Biochemist: What surface does this nanobody cover on its target, a bacterial protein of the polyketide cyclase/dehydrase and lipid transport family?

The target sequence is MTTIVRECVLDTSAADAWAVLRDPLGAGRAFAGVLVDVRLDGDVRHVTFAGGNLVQERIVAIDDARMRIAYTVVGGRFSHHHASMQVVPAADDRCRFVWISDFLPDELRSFAEPLVDAGCAAIVRNLRR

The starting nanobody is EVQLVESGGGVVQPGGSLRLSCAASGFKLEYNIMYWYRQAAGIERELIASIFLADVKKYVDSVKGRFTISRDNSENTMYLQMNSLRAEDTGLYYCAKGKGSLFDLFTESPTYDYWGQGTLVTVSS

Predicted structure:
């Protein structure tokens, strides 16, 4: 059973960060450099990674009260995947970005973790005042 | 065809510096997780540094602050700047392409890691 948790501070308000993330297409701005394209077809987000991989993510929940979006990767090598991104207000009109990924099988951790780390670096860079 | 060619090894005194290069062909190193490993005599290869998308870099504790991994995407070349070298840094240094790190997560047929032939670093007085 694998869980990856990452938190980082964004130099922007929680409201502004959430305005980007609550729109499934906002991943294209937030994760630019890791993602090169994002499309939405119904509740399925199609993301294209740098290097050309196309990945499908079903949007499971958009919760404005918690500033939390949840999704699942459809297909690939995951037998189970669920992830969420949440924004939490912080001091000095900044916010914390909290990203949690749960998946099986466990051996995929070594492949997923670098991508999550790259995503965190990207959103810190891209969502700032 | 994937190829990795290391260069820049040599003999240096303790406290000295070397810059290793890893020239890649057959793939874009920019889109792959890339590693530096080293192997001292009688020891298994040790991962010492990695670089990935968004310029994410990681180091093993024994080299933090002394070694810097970098890349030049236009030349498809990765570097390892090694400063403040110590005798225990002596070994054969390899660059490696991760087993298609982005693609291995999403494909049914994982690929194996690709390795260069290595470049020798000797730190001795």
């Amino acid at each position: 059973m694998t869980t990856i948790v990452r938190e980082c501070v964004l130099d922007t308000s929680a409201a502004d960060a959430w305005a980007v993330l609550r729109d499934p297409l906002g991943a294209g701005r937030a994760f630019a450099g890791v993602l090169v394209d994002v499309r939405l077809d119904g509740d399925v987000r199609h993301v294209t990674f740098a290097g050309g991989n196309l990945v499908q993510e079903r949007i499971v929940a958009i919760d404005d009260a918690r500033m939390r979006i949840a999704y699942t990767v459809v297909g690939g090598r995951f037998s189970h995947h669920h992830a969420s991104m949440q924004v939490v207000p912080a001091a000095d009109d900044r916010c914390r970005f909290v990203w949690i990924s749960d998946f099986l099988p466990d051996e995929l951790r070594s492949f997923a973790e670098p991508l999550v780390d790259a995503g965190c670096a990207a959103i810190v860079r891209n969502l700032r005042r | 065809e994937v190829q990795l060619v290391e260069s820049g090894g040599g003999v240096v005194q303790p406290g000295g510096s070397l810059r290793l290069s890893c020239a890649a062909s057959g793939f874009k190193l920019e889109y792959n997780i890339m590693y530096w490993y080293r192997q001292a005599a009688g020891i298994e290869r040790e991962l010492i540094a990695s670089i990935f998308l968004a310029d994410v870099k990681k180091y093993v504790d024994s080299v933090k602050g002394r070694f810097t991994i970098s890349r030049d995407n236009s030349e498809n070349t990765m570097y390892l700047q090694m400063n403040s070298l110590r005798a225990e840094d002596t070994g054969l240094y390899y660059c490696a392409k991760g087993k298609g790190s982005l693609f291995d997560l999403f494909t049914e047929s994982p690929t194996y890691d690709y390795w260069g032939q290595g470049t020798l670093v000797t730190v001795s007085s």

Structural biologist: It covers a largely hydrophobic patch formed by a helical stretch and nearby strands and loops. The binder's CDR2 lies against target Val34 and the helix around Pro114 and Ala118, while CDR3 reaches target Phe49, Arg77, Phe78 and Phe111. All the structures and outcomes here are computed, with nothing measured at the bench. Numbering is sequential along each chain and follows no antibody scheme.

Biochemist: The first trial combines D104Y, T107S and E108L in CDR3. What do those positions do?

Structural biologist: Binder Asp104 rests on target Phe111 and has a backbone hydrogen bond with target Arg77. Binder Thr107 only grazes that arginine, and Glu108 has no consistent partner. With the mutations, predicted binding is stronger, and this becomes the working design.

Tyr104 keeps the old contacts and adds packing against target Arg77 and Leu108. Ser107 gains a backbone hydrogen bond with the arginine, and the binder's own Leu108 leans on it. Elsewhere, binder Ser101 engages target Phe111, and binder Phe106 reaches target Leu115. Covering the arginine's nonpolar stem may help, but no single mutation can take the credit.

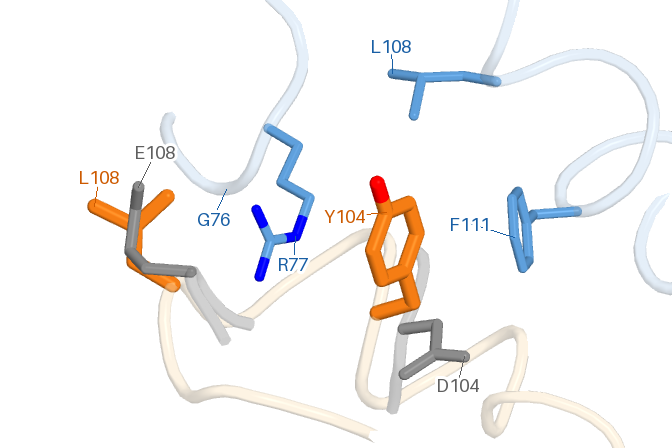
D104Y and E108L near target Gly76, Arg77, Leu108 and Phe111, with old side chains gray, new ones orange and target residues blue. Throughout, dashed lines are the polar contacts of just the one model drawn; the discussion ignores those that don't recur across predictions.

Biochemist: What about Y31H, in CDR1?

Structural biologist: Binder Tyr31 lies against the target loop at Ala50 and Gly51. The histidine variant greatly underperforms in silico, and it cannot be placed reliably on the target. Possibly the smaller, more polar ring is a poor cover for the flat surface that alanine and glycine offer.

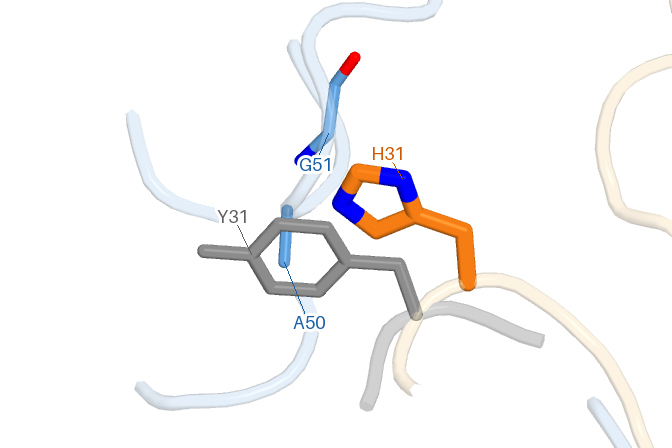
Y31H beside target Ala50 and Gly51.

Biochemist: How does K99H fare in CDR3?

Structural biologist: Binder Lys99 touches the ring of target Phe111. The mutation is predicted to be harmful, so lysine stays. Histidine touches the same ring, and the contacts alone don't explain the difference. A flexible, positively charged side chain may suit that aromatic face better.

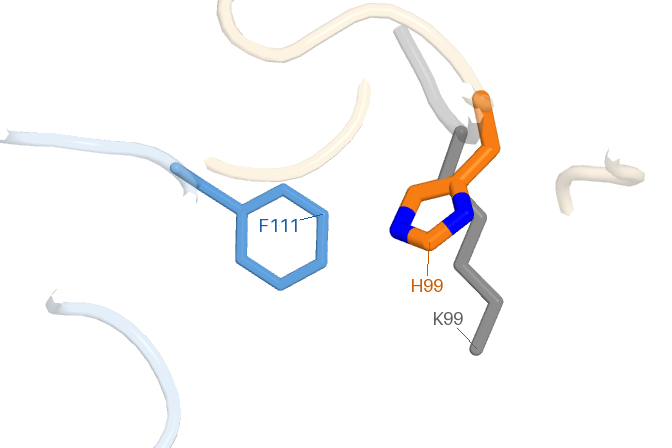
K99H beside target Phe111.

Biochemist: And L53H, in CDR2?

Structural biologist: Binder Leu53 sits against Val34 in a target loop. Predicted binding is much weaker with histidine, and no dependable arrangement of the complex emerges. Valine's side chain offers no hydrogen bonds, so a polar ring is probably a poor substitute for leucine there.

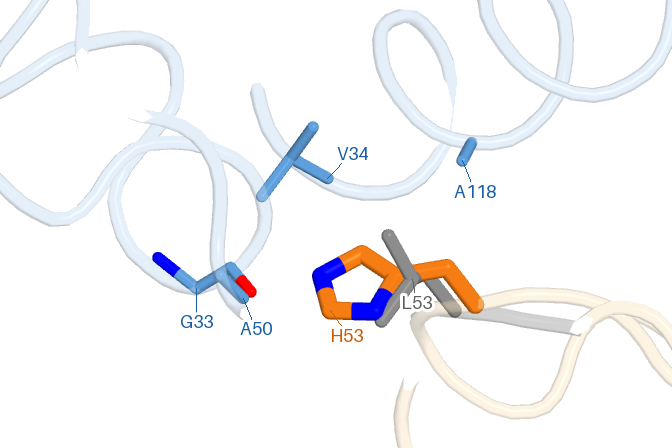
L53H superimposed on the working design's pose, with target Gly33, Val34, Ala50 and Ala118.

Biochemist: What happens with L105Y?

Structural biologist: Binder Leu105, in CDR3, nestles among target Phe78, Leu108, Phe111 and Ala112, while its backbone hydrogen bonds to that of target Arg77. The modelled interface deteriorates sharply. The variant's placement is too uncertain to read contacts from, but I would infer that this hydrophobic hollow cannot accommodate a longer side chain tipped with a hydroxyl.

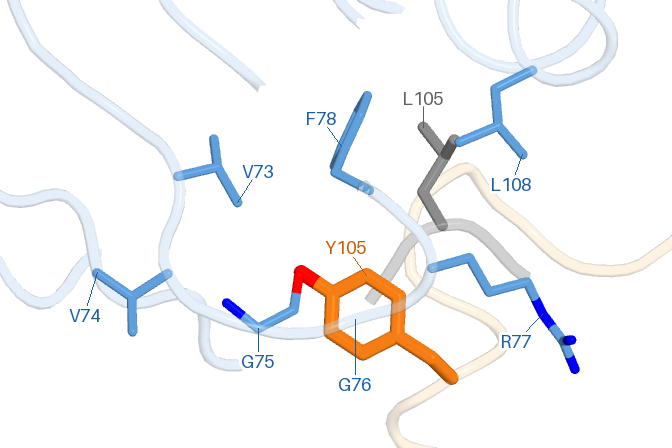
L105Y superimposed on the working design's pose, with target Val73, Gly76, Arg77, Phe78 and Leu108 among the residues drawn.

Biochemist: What does L102N do in the same loop?

Structural biologist: Binder Leu102 contacts target Phe49, Asn53 and Leu115, bridging strands and helix. Asparagine is predicted to be very harmful and leaves the binder's position unresolved. It is fairly close to leucine in size, so the likely problem is burying an amide against mostly nonpolar partners.

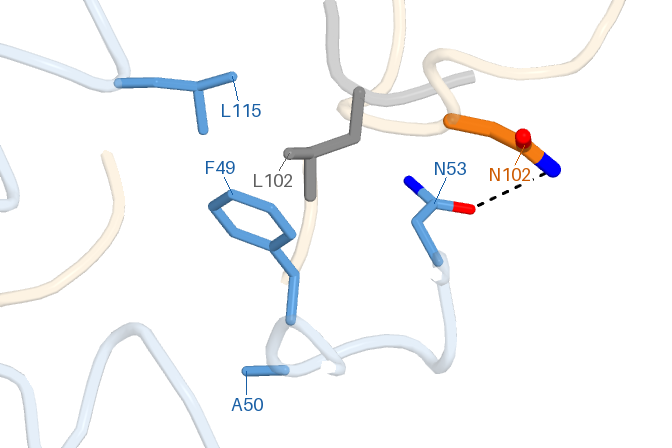
L102N among target Phe49, Ala50, Asn53 and Leu115.

Biochemist: And its neighbour, with F103L?

Structural biologist: Binder Phe103 makes only glancing contact with target Asn53. The leucine variant outperforms the working design in silico and replaces it. Leucine is just as peripheral, so direct contacts don't account for the gain.

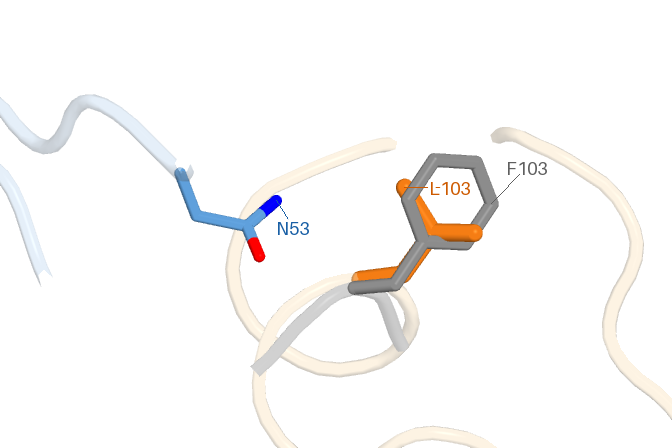
F103L beside target Asn53.

Biochemist: Back in CDR2, what comes of A54L?

Structural biologist: Binder Ala54 touches target Ala118 and has a backbone hydrogen bond with target Arg125. The modelled interface improves, and A54L is carried forward. Leucine retains the hydrogen bond and now lies against target Gly33, Ala121 and Ala122. These small residues plausibly leave a space between loop and helix that leucine can fill and alanine cannot.

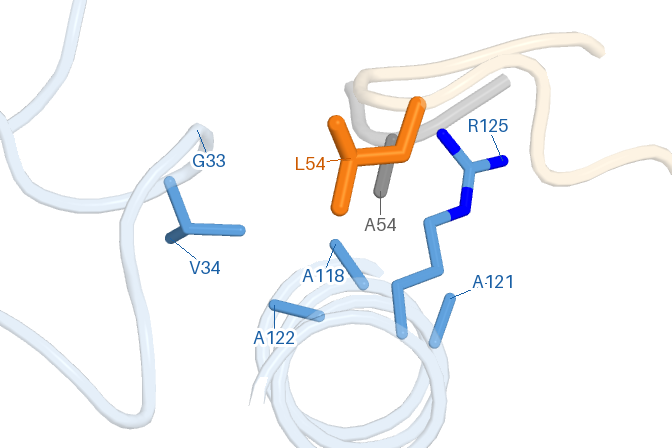
A54L with target Gly33, Val34, Ala118, Ala121, Ala122 and Arg125.

Biochemist: How does a trial combining L54Y, L102M and Y104D compare?

Structural biologist: Binder Leu54 has the contacts just described, and Leu102 still meets target Phe49, Asn53 and Leu115. Binder Tyr104 lies against target Arg77, Leu108 and Phe111, with hydrogen bonds to Arg77 and, by this stage, Glu107. Predicted binding is far weaker for the combination, and none of it is kept.

Tyr54 spreads over target Val34 and the helix from Ala118 to Arg125, but Met102 retains only target Asn53, and Asp104 scarcely reaches target Arg77. Other contacts shift too: binder Tyr35 meets target Phe111, for example, while binder Lys99 leaves it. Lost CDR3 packing is a plausible cause, although the mutations' effects cannot be separated.

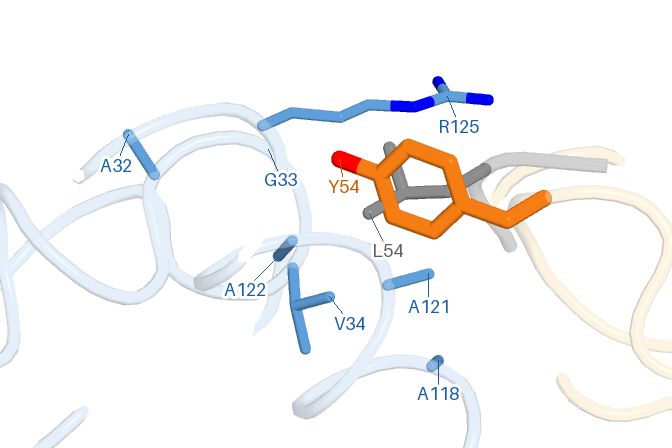
L54Y with target Ala32, Gly33, Val34, Ala118, Ala121, Ala122 and Arg125.

Biochemist: What about Y104R by itself?

Structural biologist: It replaces that same tyrosine, which engages target Arg77, Glu107, Leu108 and Phe111. The variant underperforms in silico by a wide margin. Arginine keeps the backbone hydrogen bond and the Phe111 contact, but loses target Glu107 and Leu108 and brings its positive charge close to target Arg77. Binder Leu108 also comes off Arg77. Repulsion and lost packing probably both contribute.

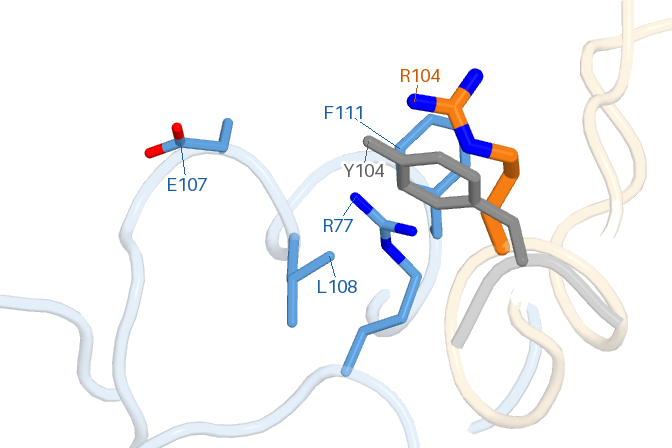
Y104R among target Arg77, Glu107, Leu108 and Phe111.

Biochemist: What is the prediction for K99F?

Structural biologist: Binder Lys99 still rests on target Phe111, and with phenylalanine the modelled interface deteriorates. The two rings do touch, so the contacts again give no explanation. As with histidine, the loss of charge or flexibility may matter.

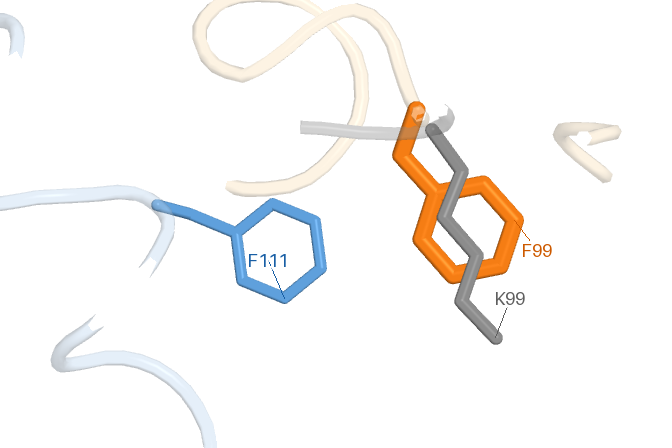
K99F beside target Phe111.

Biochemist: How does CDR3 respond to L103P?

Structural biologist: Binder Leu103 just brushes target Asn53. The mutation is predicted to be harmless but brings no advantage, so the working design keeps leucine. Proline makes the same light contact, which suggests that the loop tolerates its restricted backbone and that this side chain supplies little packing.

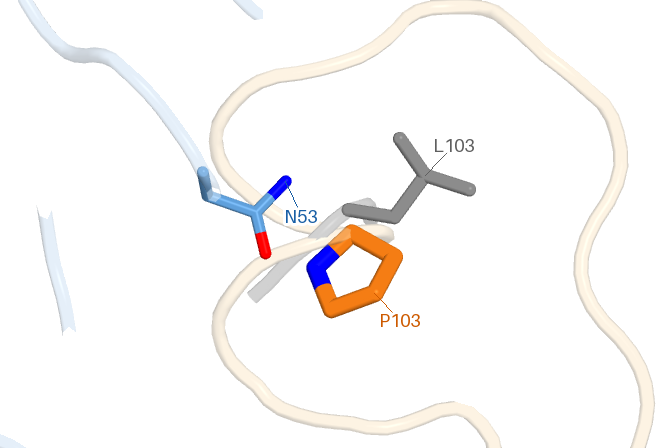
L103P beside target Asn53.

Biochemist: What happens when Y31F, F106L and L108F come together?

Structural biologist: Binder Tyr31 covers target Ala50 and Gly51, and binder Leu108 leans on target Arg77. Binder Phe106 sits among target Phe49, Val55, Val73, Phe78 and Leu115. Predicted binding is weaker, so the working design stands.

Phe31 preserves the tyrosine's contacts, and Phe108 meets target Gly76 and Arg77, with a backbone hydrogen bond to the latter. Leu106, however, reaches only target Asn53 and Val55. Its retreat from the hydrophobic cluster seems the likeliest cause, though this trial doesn't isolate it.

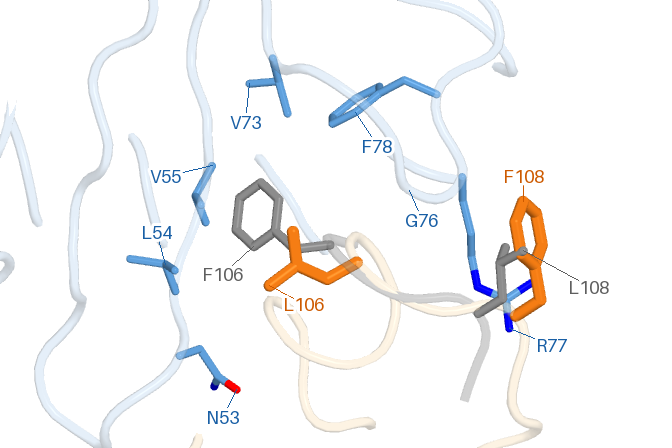
F106L and L108F with target Asn53, Leu54, Val55, Val73, Gly76, Arg77 and Phe78.

Biochemist: And K99W?

Structural biologist: This again removes the binder lysine lying on target Phe111, and it is predicted to be harmful. Tryptophan still touches that residue. Histidine, phenylalanine and tryptophan all keep the contact yet trail lysine, which would fit a cation–π attraction or a need for flexibility without proving either.

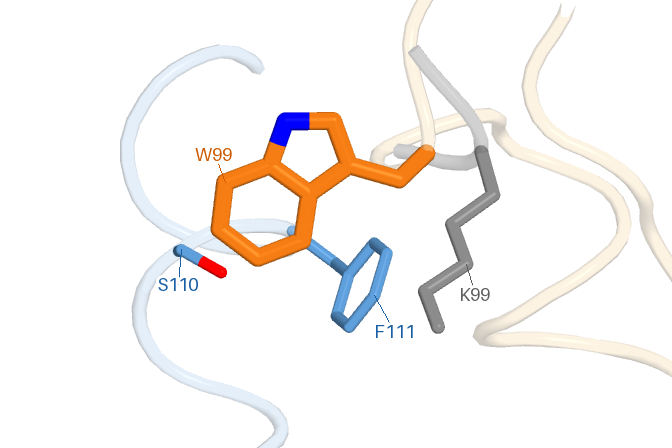
K99W near target Ser110 and Phe111.

Biochemist: What does L108I do in the binder?

Structural biologist: The leucine rests against target Arg77. Predicted binding is essentially unchanged, and the mutation isn't adopted. Isoleucine shows a backbone hydrogen bond with the arginine in place of the packing, so the two arrangements may be worth about the same.

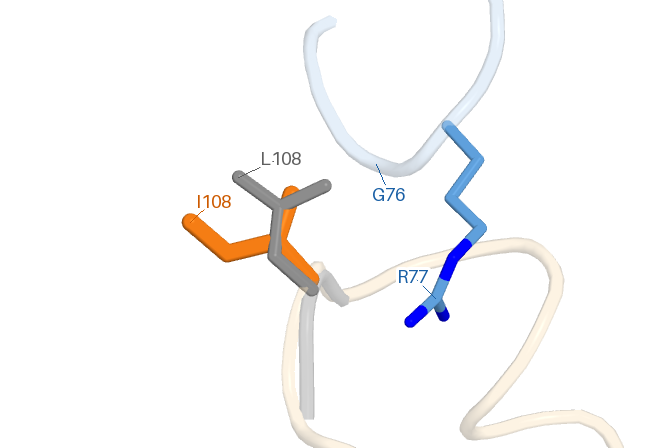
L108I near target Gly76 and Arg77.

Biochemist: Which design comes out best overall?

Structural biologist: The one carrying A54L, F103L, D104Y, T107S and E108L. It far outperforms the starting nanobody in silico, although confidence in its modelled interface is only moderate and whether it really binds is unknown.

Its sequence is EVQLVESGGGVVQPGGSLRLSCAASGFKLEYNIMYWYRQAAGIERELIASIFLLDVKKYVDSVKGRFTISRDNSENTMYLQMNSLRAEDTGLYYCAKGKGSLLYLFSLSPTYDYWGQGTLVTVSS

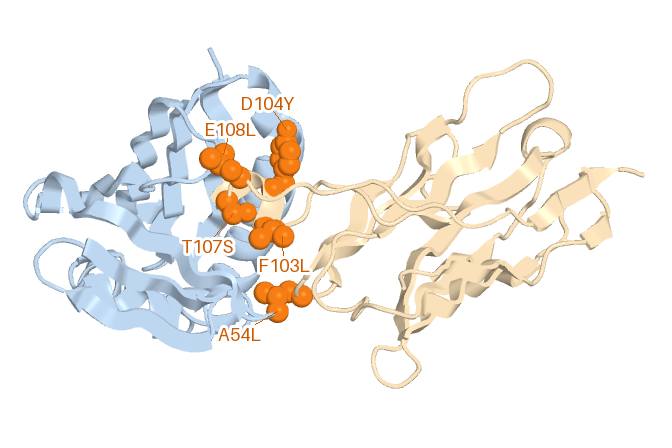
The whole final complex, with the target pale blue, the binder pale orange and side chains that differ from the start as orange spheres.

Biochemist: So what does this target want from a binder?

Structural biologist: The predictions favor a hydrophobic CDR3, with leucines at 102 and 105 and probably phenylalanine at 106, covering target Phe49, Phe78, Phe111 and Leu115. Around target Arg77, they favor binder Tyr104, Ser107 and Leu108 as a group, with isoleucine equally acceptable at 108. Binder position 103 is peripheral and takes leucine or proline.

In CDR2, leucine suits both 53, against target Val34, and 54, beside the helix's alanines. Binder Tyr31 is favored over histidine, and Lys99 over every ring tried. Binder Ile33, Phe52 and Val56 also line the helix, and Lys58 forms a salt bridge with target Asp117, but no trial tests them.

The predictions argue against polar replacements for the binder's leucines at 53 and 102, a bulky tyrosine at 105, aromatic rings at 99, and a positive charge at 104 next to target Arg77.